A tyrosine on a loop, beside a stretch of largely hydrophobic β-sheet, is the landmark of this site on small ribosomal subunit protein bS6m, a component of the mammalian mitochondrial ribosome. The binder is a nanobody of 115 residues. All structures and outcomes here are computed predictions, not experimental measurements.

Target sequence: MPRYELALILKAMRRPETAAALKRTIESLMDRGAIVRNLESLGERALPYRISSHSQQHSRGGYFLVDFYAPTSAVENILEHLARDIDVVRPNIVKHPLTQEVKECDGIVPVPLEEKLYSTKRRKK

Starting nanobody: QLQLVESGGGLVQAGGSMRLSCAASRNILFADWGWHRQAPGKQRELVAKIFLGRPEYADSVKGRFTISRDNTKNTVYLQMNSLKVEDTAVYYCAAYDILTGERYWGQGTQVTVSS

Modelled complex:
């Protein structure tokens, strides 16, 4: 199965609602034959411009990256399903860049624990 | 480091068509890709941009230019149809990385439209 990345922007919500939306997203991927490798939160951030989704305008969103394998035939269905989710501002799926460079150990943790465990947290000193 | 390389520019007659390409050295998942242009003696202006599959265009090029991105490559295209002399400019590819706040520019490619 090819490897993909889901670039996912959710509307800005409180943690319980965000967690529920992510759970629905992961379940919908797996229901369509996907194998999820990793889910990463990239934080709540400004959008490059105001975006309308499901009759609401958004200036900020929660950014997420999902690394997964799926049948090529499932990708369109996954995108259509995510686009109907009221909490999803923008889904986009691209082929994972490393699918063209074969590496025998896919799915290894991308950040060394000793060095970069806190790479997303910059406010502590 | 991200590098952007434009190609496809040159000389074309008014009414003609031309396709510009911009190759990126790596993928940026949350990027606002754009084409800007600068005519002699004028300030650089936005021509088109695309974010997660949704394009936007300057009014001066709507209906004539189409921005697109190849999902399988790190390449952004600008299809320019019905070219006019006033479209003559250096065209620059740009990327804005939403996650880092960094903006990248290519070196530019000359487009010259002759009457």
């Amino acid at each position: 199965m090819p490897r993909y990345e889901l670039a996912l922007i959710l509307k800005a919500m409180r943690r319980p609602e965000t967690a529920a939306a992510l759970k629905r997203t992961i379940e919908s991927l797996m229901d369509r034959g996907a194998i999820v490798r990793n889910l990463e939160s990239l934080g709540e951030r400004a959008l490059p411009y105001r975006i309308s989704s499901h009759s609401q305008q958004h200036s900020r969103g929660g950014y997420f990256l999902v690394d997964f394998y799926a049948p090529t035939s499932a990708v369109e269905n996954i995108l259509e399903h995510l686009a109907r989710d009221i909490d999803v501002v923008r889904p986009n799926i691209v082929k994972h860049p490393l699918t063209q460079e074969v590496k025998e150990c896919d799915g290894i943790v991308p950040v060394p624990l000793e060095e970069k465990l806190y790479s997303t947290k910059r406010r502590k000193k | 480091q991200l590098q952007l390389v434009e190609s496809g520019g040159g000389l074309v007659q008014a009414g003609g068509s031309m396709r510009l390409s911009c190759a990126a050295s790596r993928n940026i998942l949350f990027a606002d890709w754009g084409w800007h242009r600068q005519a002699p003696g004028k300030q650089r202006e936005l021509v088109a941009k695309i974010f997660l599959g949704r394009p936007e265009y300057a009014d001066s090029v709507k209906g004539r230019f189409t921005i697109s991105r190849d999902n399988t490559k790190n390449t952004v295209y600008l299809q320019m149809n019905s070219l006019k002399v006033e479209d003559t400019a250096v065209y620059y590819c740009a990327a804005y990385d939403i996650l880092t706040g960094e903006r990248y520019w290519g070196q530019g490619t000359q487009v010259t439209v002759s009457s």

Numbering runs sequentially along each chain, without an antibody scheme. At the start, Leu29 and Phe30 of the binder's CDR1 lie on the sheet, CDR2 reaches from the target's loop tyrosine, Tyr49, across to its Arg90, and CDR3 adds Ile98 and Leu99. Every substitution is in the binder, and each variant is compared with its parent, the best design so far.

## Variant 1: positions 32, 51 and 54

This variant has threonine in place of Asp32, histidine in place of Phe51 and tyrosine in place of Arg54. In the parent, Asp32 grazes target Pro48 and Tyr49, Phe51 nestles among target Ile9, Pro48, Tyr49 and Ile51, and Arg54 lies against target Arg90.

With these substitutions, predicted binding comes out weaker than for the parent, which stays. No reliable pose emerges. Polar histidine may suit the hydrophobic surroundings poorly, though its effect is not isolated.

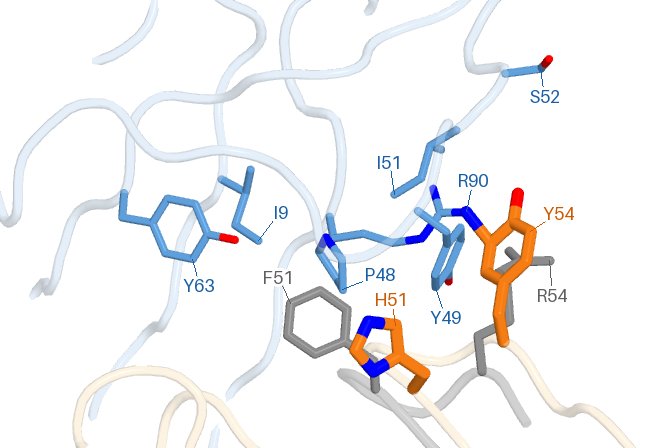
Histidine in place of Phe51 and tyrosine in place of Arg54 near target Tyr49 and Arg90, with old side chains gray, new ones orange and target residues blue. In every panel, a dashed line is a polar contact in that particular model; the discussion ignores those that don't recur across predictions.

## Variant 2: positions 32 and 52

Serine goes in place of both Asp32, at the edge of the target loop, and Leu52, which rests on target Ile9, Arg90 and Asn92.

The pair is a loss for predicted binding and is dropped. The nanobody's placement becomes uncertain, plausibly because serine is too small and polar to cover the surface that leucine does.

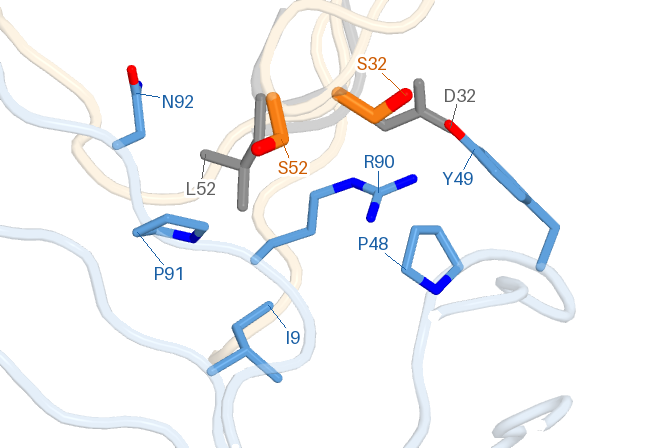
Serine in place of Leu52 and Asp32, overlaid on the parent's pose with target Ile9, Tyr49 and Arg90.

## Variant 3: position 49

The only substitution is isoleucine in place of Lys49, a CDR2 residue lying against target Tyr49.

According to the structural model, it decreases binding, so lysine stays. No dependable pose is found. Lysine's long, flexible chain may fit along the aromatic ring better than a branched one.

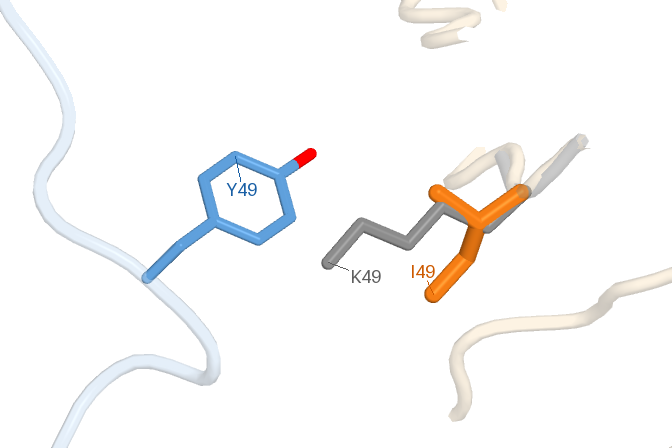
Isoleucine in place of Lys49, overlaid on the parent's pose beside target Tyr49.

## Variant 4: positions 28, 54 and 96

Here we have alanine in place of Ile28, asparagine in place of Arg54 and glutamate in place of Tyr96. Of the old residues, only Arg54 consistently touches the target, at the likewise positive Arg90.

Predicted binding shows no clear move in either direction, and the parent is kept. The nanobody docks differently: Ala28 brushes target Asn38, while Asn54 and Glu96 have no lasting partner. Any relief of charge repulsion may be offset by the other changes.

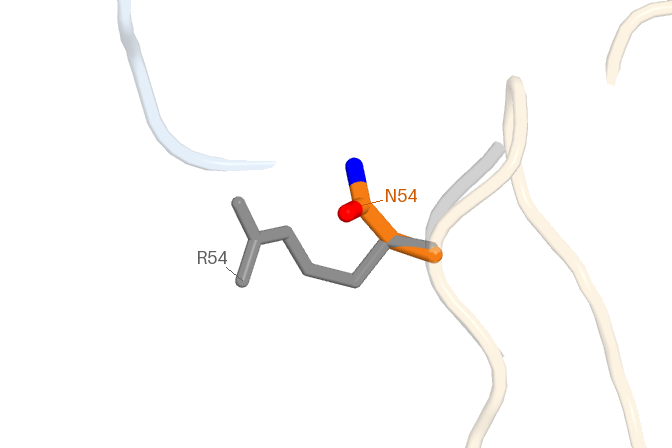
Asparagine in place of Arg54, with the parent overlaid on the new pose and no target residue near enough to draw.

## Variant 5: positions 32, 51 and 56

Phenylalanine goes in place of Asp32, methionine in place of Phe51 and isoleucine in place of Glu56. All three old residues meet target Tyr49, Asp32 only lightly.

Modelled binding comes out weaker than for the parent, and the variant is set aside. It has no well-defined pose. Reshaping so much around the target's tyrosine may spoil the fit, even with hydrophobic replacements.

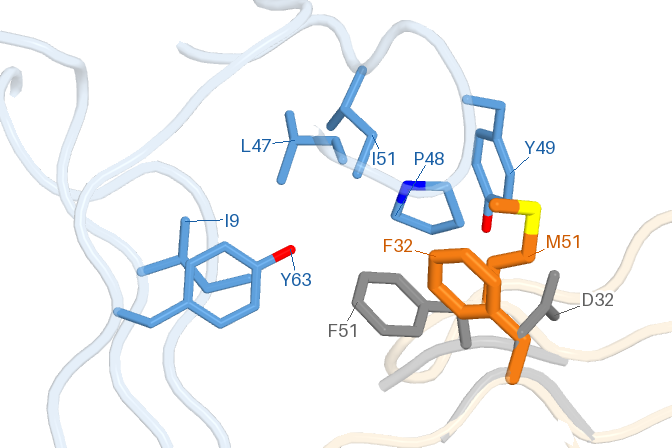
Methionine in place of Phe51 and phenylalanine in place of Asp32, overlaid on the parent's pose with target Pro48, Tyr49 and Ile51.

## Variant 6: position 27

Next is lysine in place of Asn27, a CDR1 residue that just reaches target Val94.

The substitution is predicted to be binding-neutral and is not kept. Lys27 forms a salt bridge with target Glu5 and leans on target Pro97. Surface salt bridges often repay little more than the cost of shedding water, which may apply here.

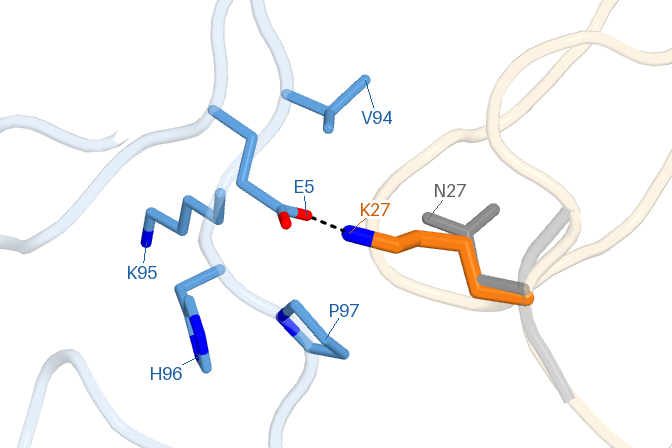
Lysine in place of Asn27, with target Glu5, Val94 and Pro97.

## Variant 7: positions 54 and 98

This variant has serine in place of Arg54 and valine in place of Ile98. Arg54 sits against the like charge of target Arg90, and Ile98 covers target Pro48 and Tyr63.

According to the structural model, the pair greatly increases binding, and the variant becomes the parent. Ser54 makes a backbone hydrogen bond with target Tyr49, touches target Ile51 and hydrogen-bonds to target Arg90. Val98 keeps isoleucine's partners. Exchanging repulsion for hydrogen bonds is a plausible explanation, but neither substitution is tested alone, and removing the charge brings no gain in variants 1 and 4.

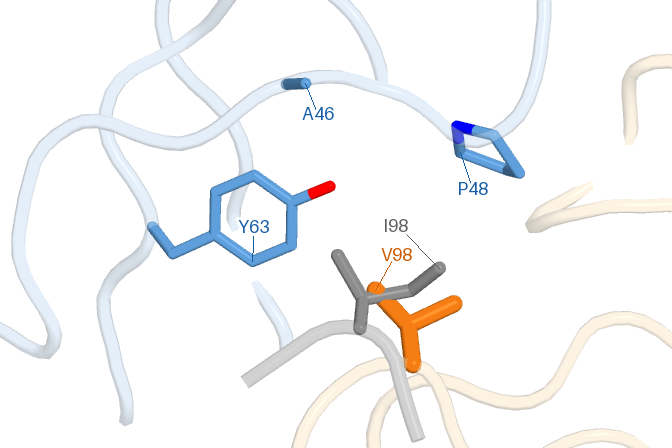
Valine in place of Ile98, with target Ala46, Pro48 and Tyr63.

## Variant 8: position 103

Leucine goes in place of Arg103, a CDR3 residue without persistent target contact.

Predicted binding stays about level, so the parent stands. Leucine finds no partner either, which probably explains the indifference.

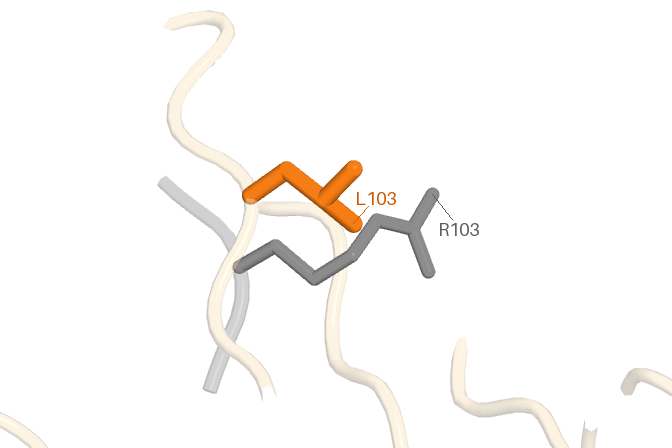
Leucine in place of Arg103, with no target residue close enough to show.

## Variant 9: positions 49 and 102

Isoleucine in place of Lys49 returns, now with arginine in place of Glu102 in CDR3. Lys49 touches target Tyr49, whereas Glu102 has no regular partner.

Computed binding comes out weaker than for the parent, and the pair is dropped. Ile49 still meets target Tyr49 and Arg102 stays free, so the contacts do not explain the loss. Variant 3 points toward the isoleucine.

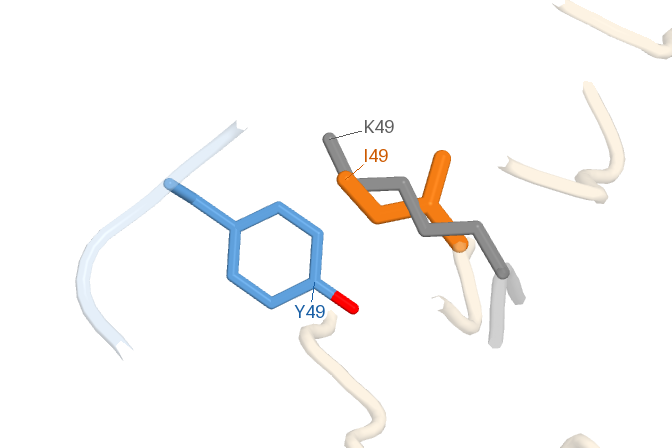
Isoleucine in place of Lys49, beside target Tyr49.

## Variant 10: positions 30 and 99

Consider isoleucine in place of Phe30 and glutamine in place of Leu99. Phe30 spans target Ala7, Ile9, Leu42 and Tyr63, while Leu99 lies on target Leu42 and Arg45.

The pair is a large loss for predicted binding and is discarded. The nanobody cannot be placed with confidence. Losing a broad ring while making its neighbour at the interface polar probably leaves the hydrophobic sheet poorly covered.

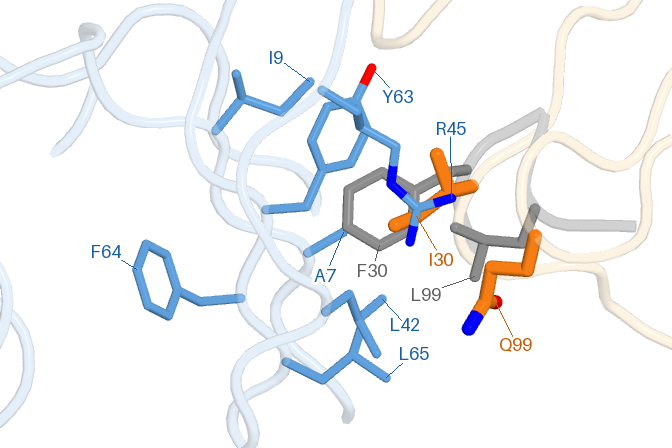
Isoleucine in place of Phe30 and glutamine in place of Leu99, with target Ile9, Leu42, Arg45 and Tyr63.

## Variant 11: positions 29, 33 and 102

Valine goes in place of Leu29, glutamate in place of Trp33 and arginine in place of Glu102. Leu29 touches target Glu5, Ala7 and Leu65, and the other two make no sustained contact.

According to the structural model, the set increases binding, and all three substitutions are carried forward. Val29 keeps target Ala7 and Leu65 but leaves Glu5, while the binder's Glu33 and Arg102 remain unengaged. Framework Asn71 gains hydrogen bonds to target Asn92 and the backbone of target Ile93. The nanobody may be settling more snugly, though no single substitution can be credited.

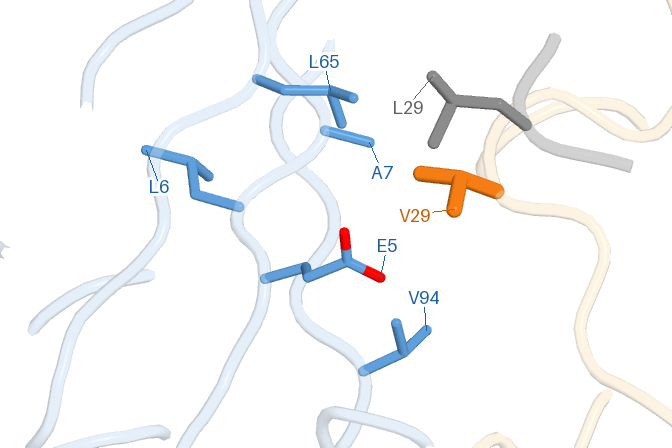
Valine in place of Leu29, with target Glu5, Ala7 and Leu65.

## Variant 12: positions 30, 32 and 99

This variant has leucine in place of Phe30, serine in place of Asp32 and phenylalanine in place of Leu99. Phe30's patch on the sheet now includes target Leu65, Asp32 rests on target Pro48, and Leu99 meets target Leu42 and Arg45.

Predicted binding moves sharply downward, and the parent remains. No trustworthy pose results. Positions 30 and 99 both stay hydrophobic, so shape may matter as well, although the serine could also contribute.

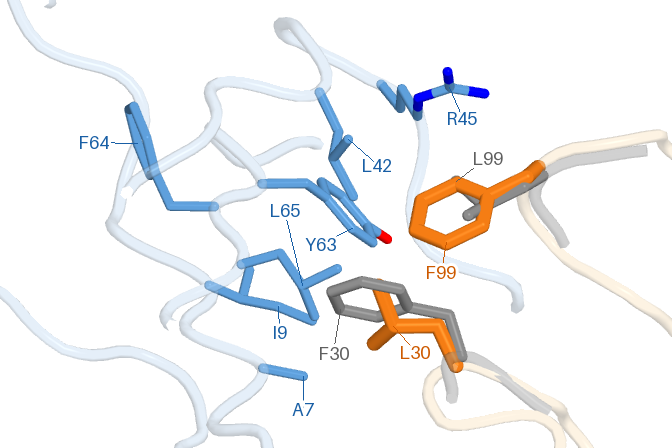
Leucine in place of Phe30 and phenylalanine in place of Leu99, with target Leu42, Arg45, Tyr63 and Leu65.

## Variant 13: position 102

Methionine goes in place of Arg102, which has no stable hold on the target.

Expected binding comes out about equal to the parent's, so arginine stays. Methionine is equally unengaged, suggesting that the gain in variant 11 does not need a positive charge here.

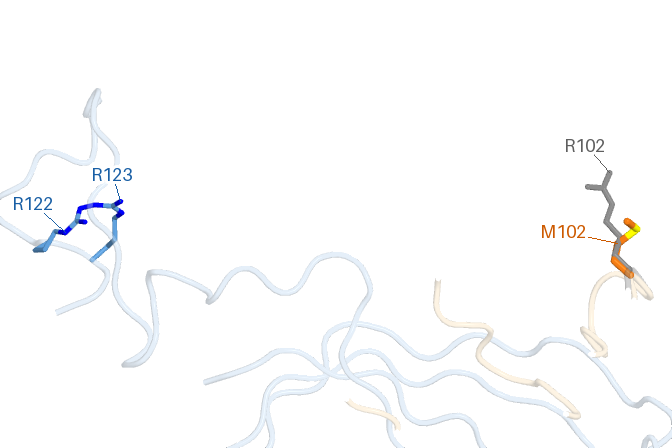
Methionine in place of Arg102, with target Arg122 and Arg123.

## Variant 14: positions 29, 51 and 52

Here we have alanine in place of Val29, leucine in place of Phe51 and tyrosine in place of Leu52. Val29 touches target Ala7 and Leu65. Phe51 fits between the target's loop and sheet, with a backbone hydrogen bond to its Tyr49, and Leu52 covers target Ile9, Arg90 and Asn92.

The combination is a loss for modelled binding and is not kept. The pose shifts, leaving Leu51 with only target Tyr49 and Tyr52 with only target Arg90, while binder Asp32, Lys49 and Ser54 lose contacts with the loop. Ala29 gains a backbone hydrogen bond to target Asn92 and the framework finds new packing, but these apparently cannot make up for the loosened loop contacts.

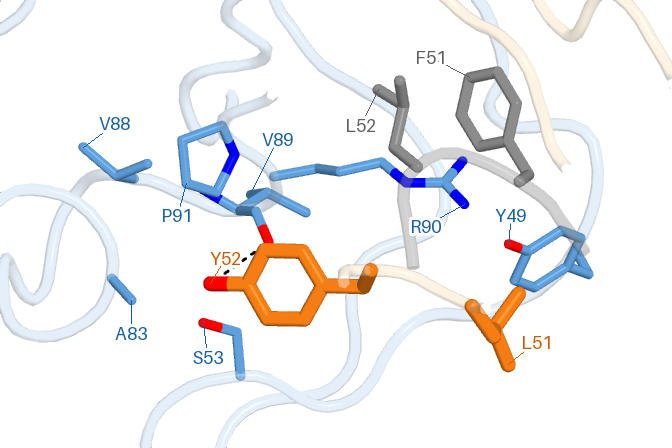
Tyrosine in place of Leu52 and leucine in place of Phe51, with target Tyr49, Arg90 and Pro91.

## Variant 15: position 52

The single substitution is methionine in place of Leu52, the CDR2 residue on target Ile9, Arg90 and Asn92.

According to the structural model, it increases binding, and the variant becomes the parent. Met52 keeps those partners, adds target Ala7 and Pro91, and makes a backbone hydrogen bond with target Arg90. Its longer, unbranched chain probably follows the sheet more closely than leucine can.

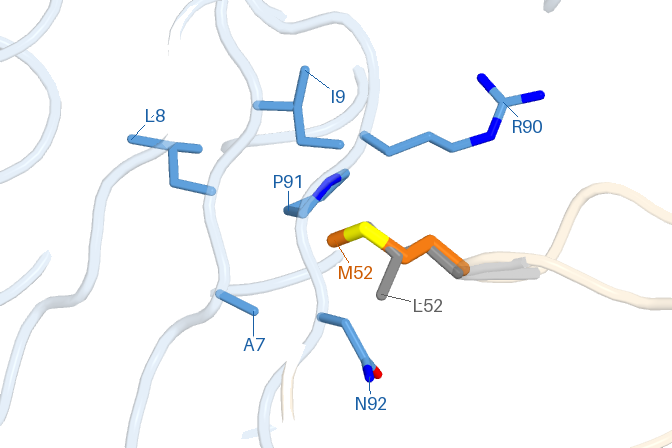
Methionine in place of Leu52, with target Ala7, Ile9, Arg90, Pro91 and Asn92.

## Variant 16: positions 30, 51 and 99

Tyrosine goes in place of Phe30, aspartate in place of Phe51 and valine in place of Leu99. Phe30 covers the hydrophobic sheet, Phe51 touches target Ile9, Pro48, Tyr49 and Ile51, and Leu99 rests on target Leu42 and Arg45.

Predicted binding heads steeply downward, so the parent is retained. No convincing pose is found. Burying a charge at position 51 is likely to be costly, and the added hydroxyl at 30 and shorter chain at 99 may compound it.

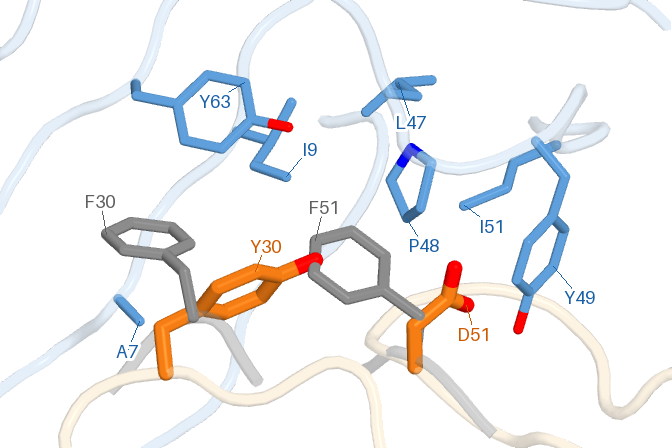
Tyrosine in place of Phe30 and aspartate in place of Phe51, overlaid on the parent's pose with target Ile9, Tyr49 and Tyr63.

## What the predictions favor

The best design overall is variant 15, predicted to bind far better than the starting nanobody and with a confidently modelled interface. It carries Ser54 and Val98 from variant 7, Val29, Glu33 and Arg102 from variant 11, and its own Met52.

Final nanobody: QLQLVESGGGLVQAGGSMRLSCAASRNIVFADEGWHRQAPGKQRELVAKIFMGSPEYADSVKGRFTISRDNTKNTVYLQMNSLKVEDTAVYYCAAYDVLTGRRYWGQGTQVTVSS

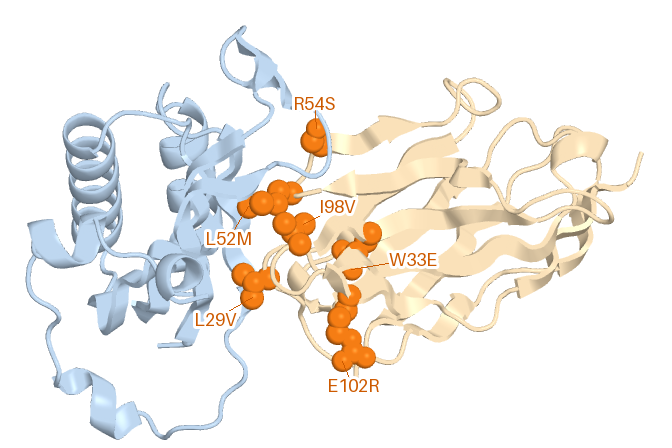
The final complex, with the target pale blue, the binder pale orange and side chains that differ from the start as orange spheres.

On the target's sheet, the predictions favor well-fitted hydrophobic side chains: phenylalanine at binder position 30, supported by modest aliphatic residues at 29, 98 and 99. Flexible methionine at 52, reaching from target Ala7 to Pro91, is the one gain traced to a single substitution.

Around target Tyr49, they favor phenylalanine at binder position 51 and lysine over isoleucine at 49, with Asp32 and Glu56 completing the loop contacts. At binder position 54, near target Arg90, the favored designs carry a small, hydrogen-bonding serine where the start has a positive charge. Framework Asn71 adds a hydrogen bond to target Asn92.

The main thing to avoid is disturbing the binder's two interface phenylalanines. Every variant that replaces Phe30 or Phe51 is predicted to bind more weakly, although each also carries other substitutions. Little is to be expected from a peripheral salt bridge at position 27, or from changing only a residue without target contact, such as 102 or 103.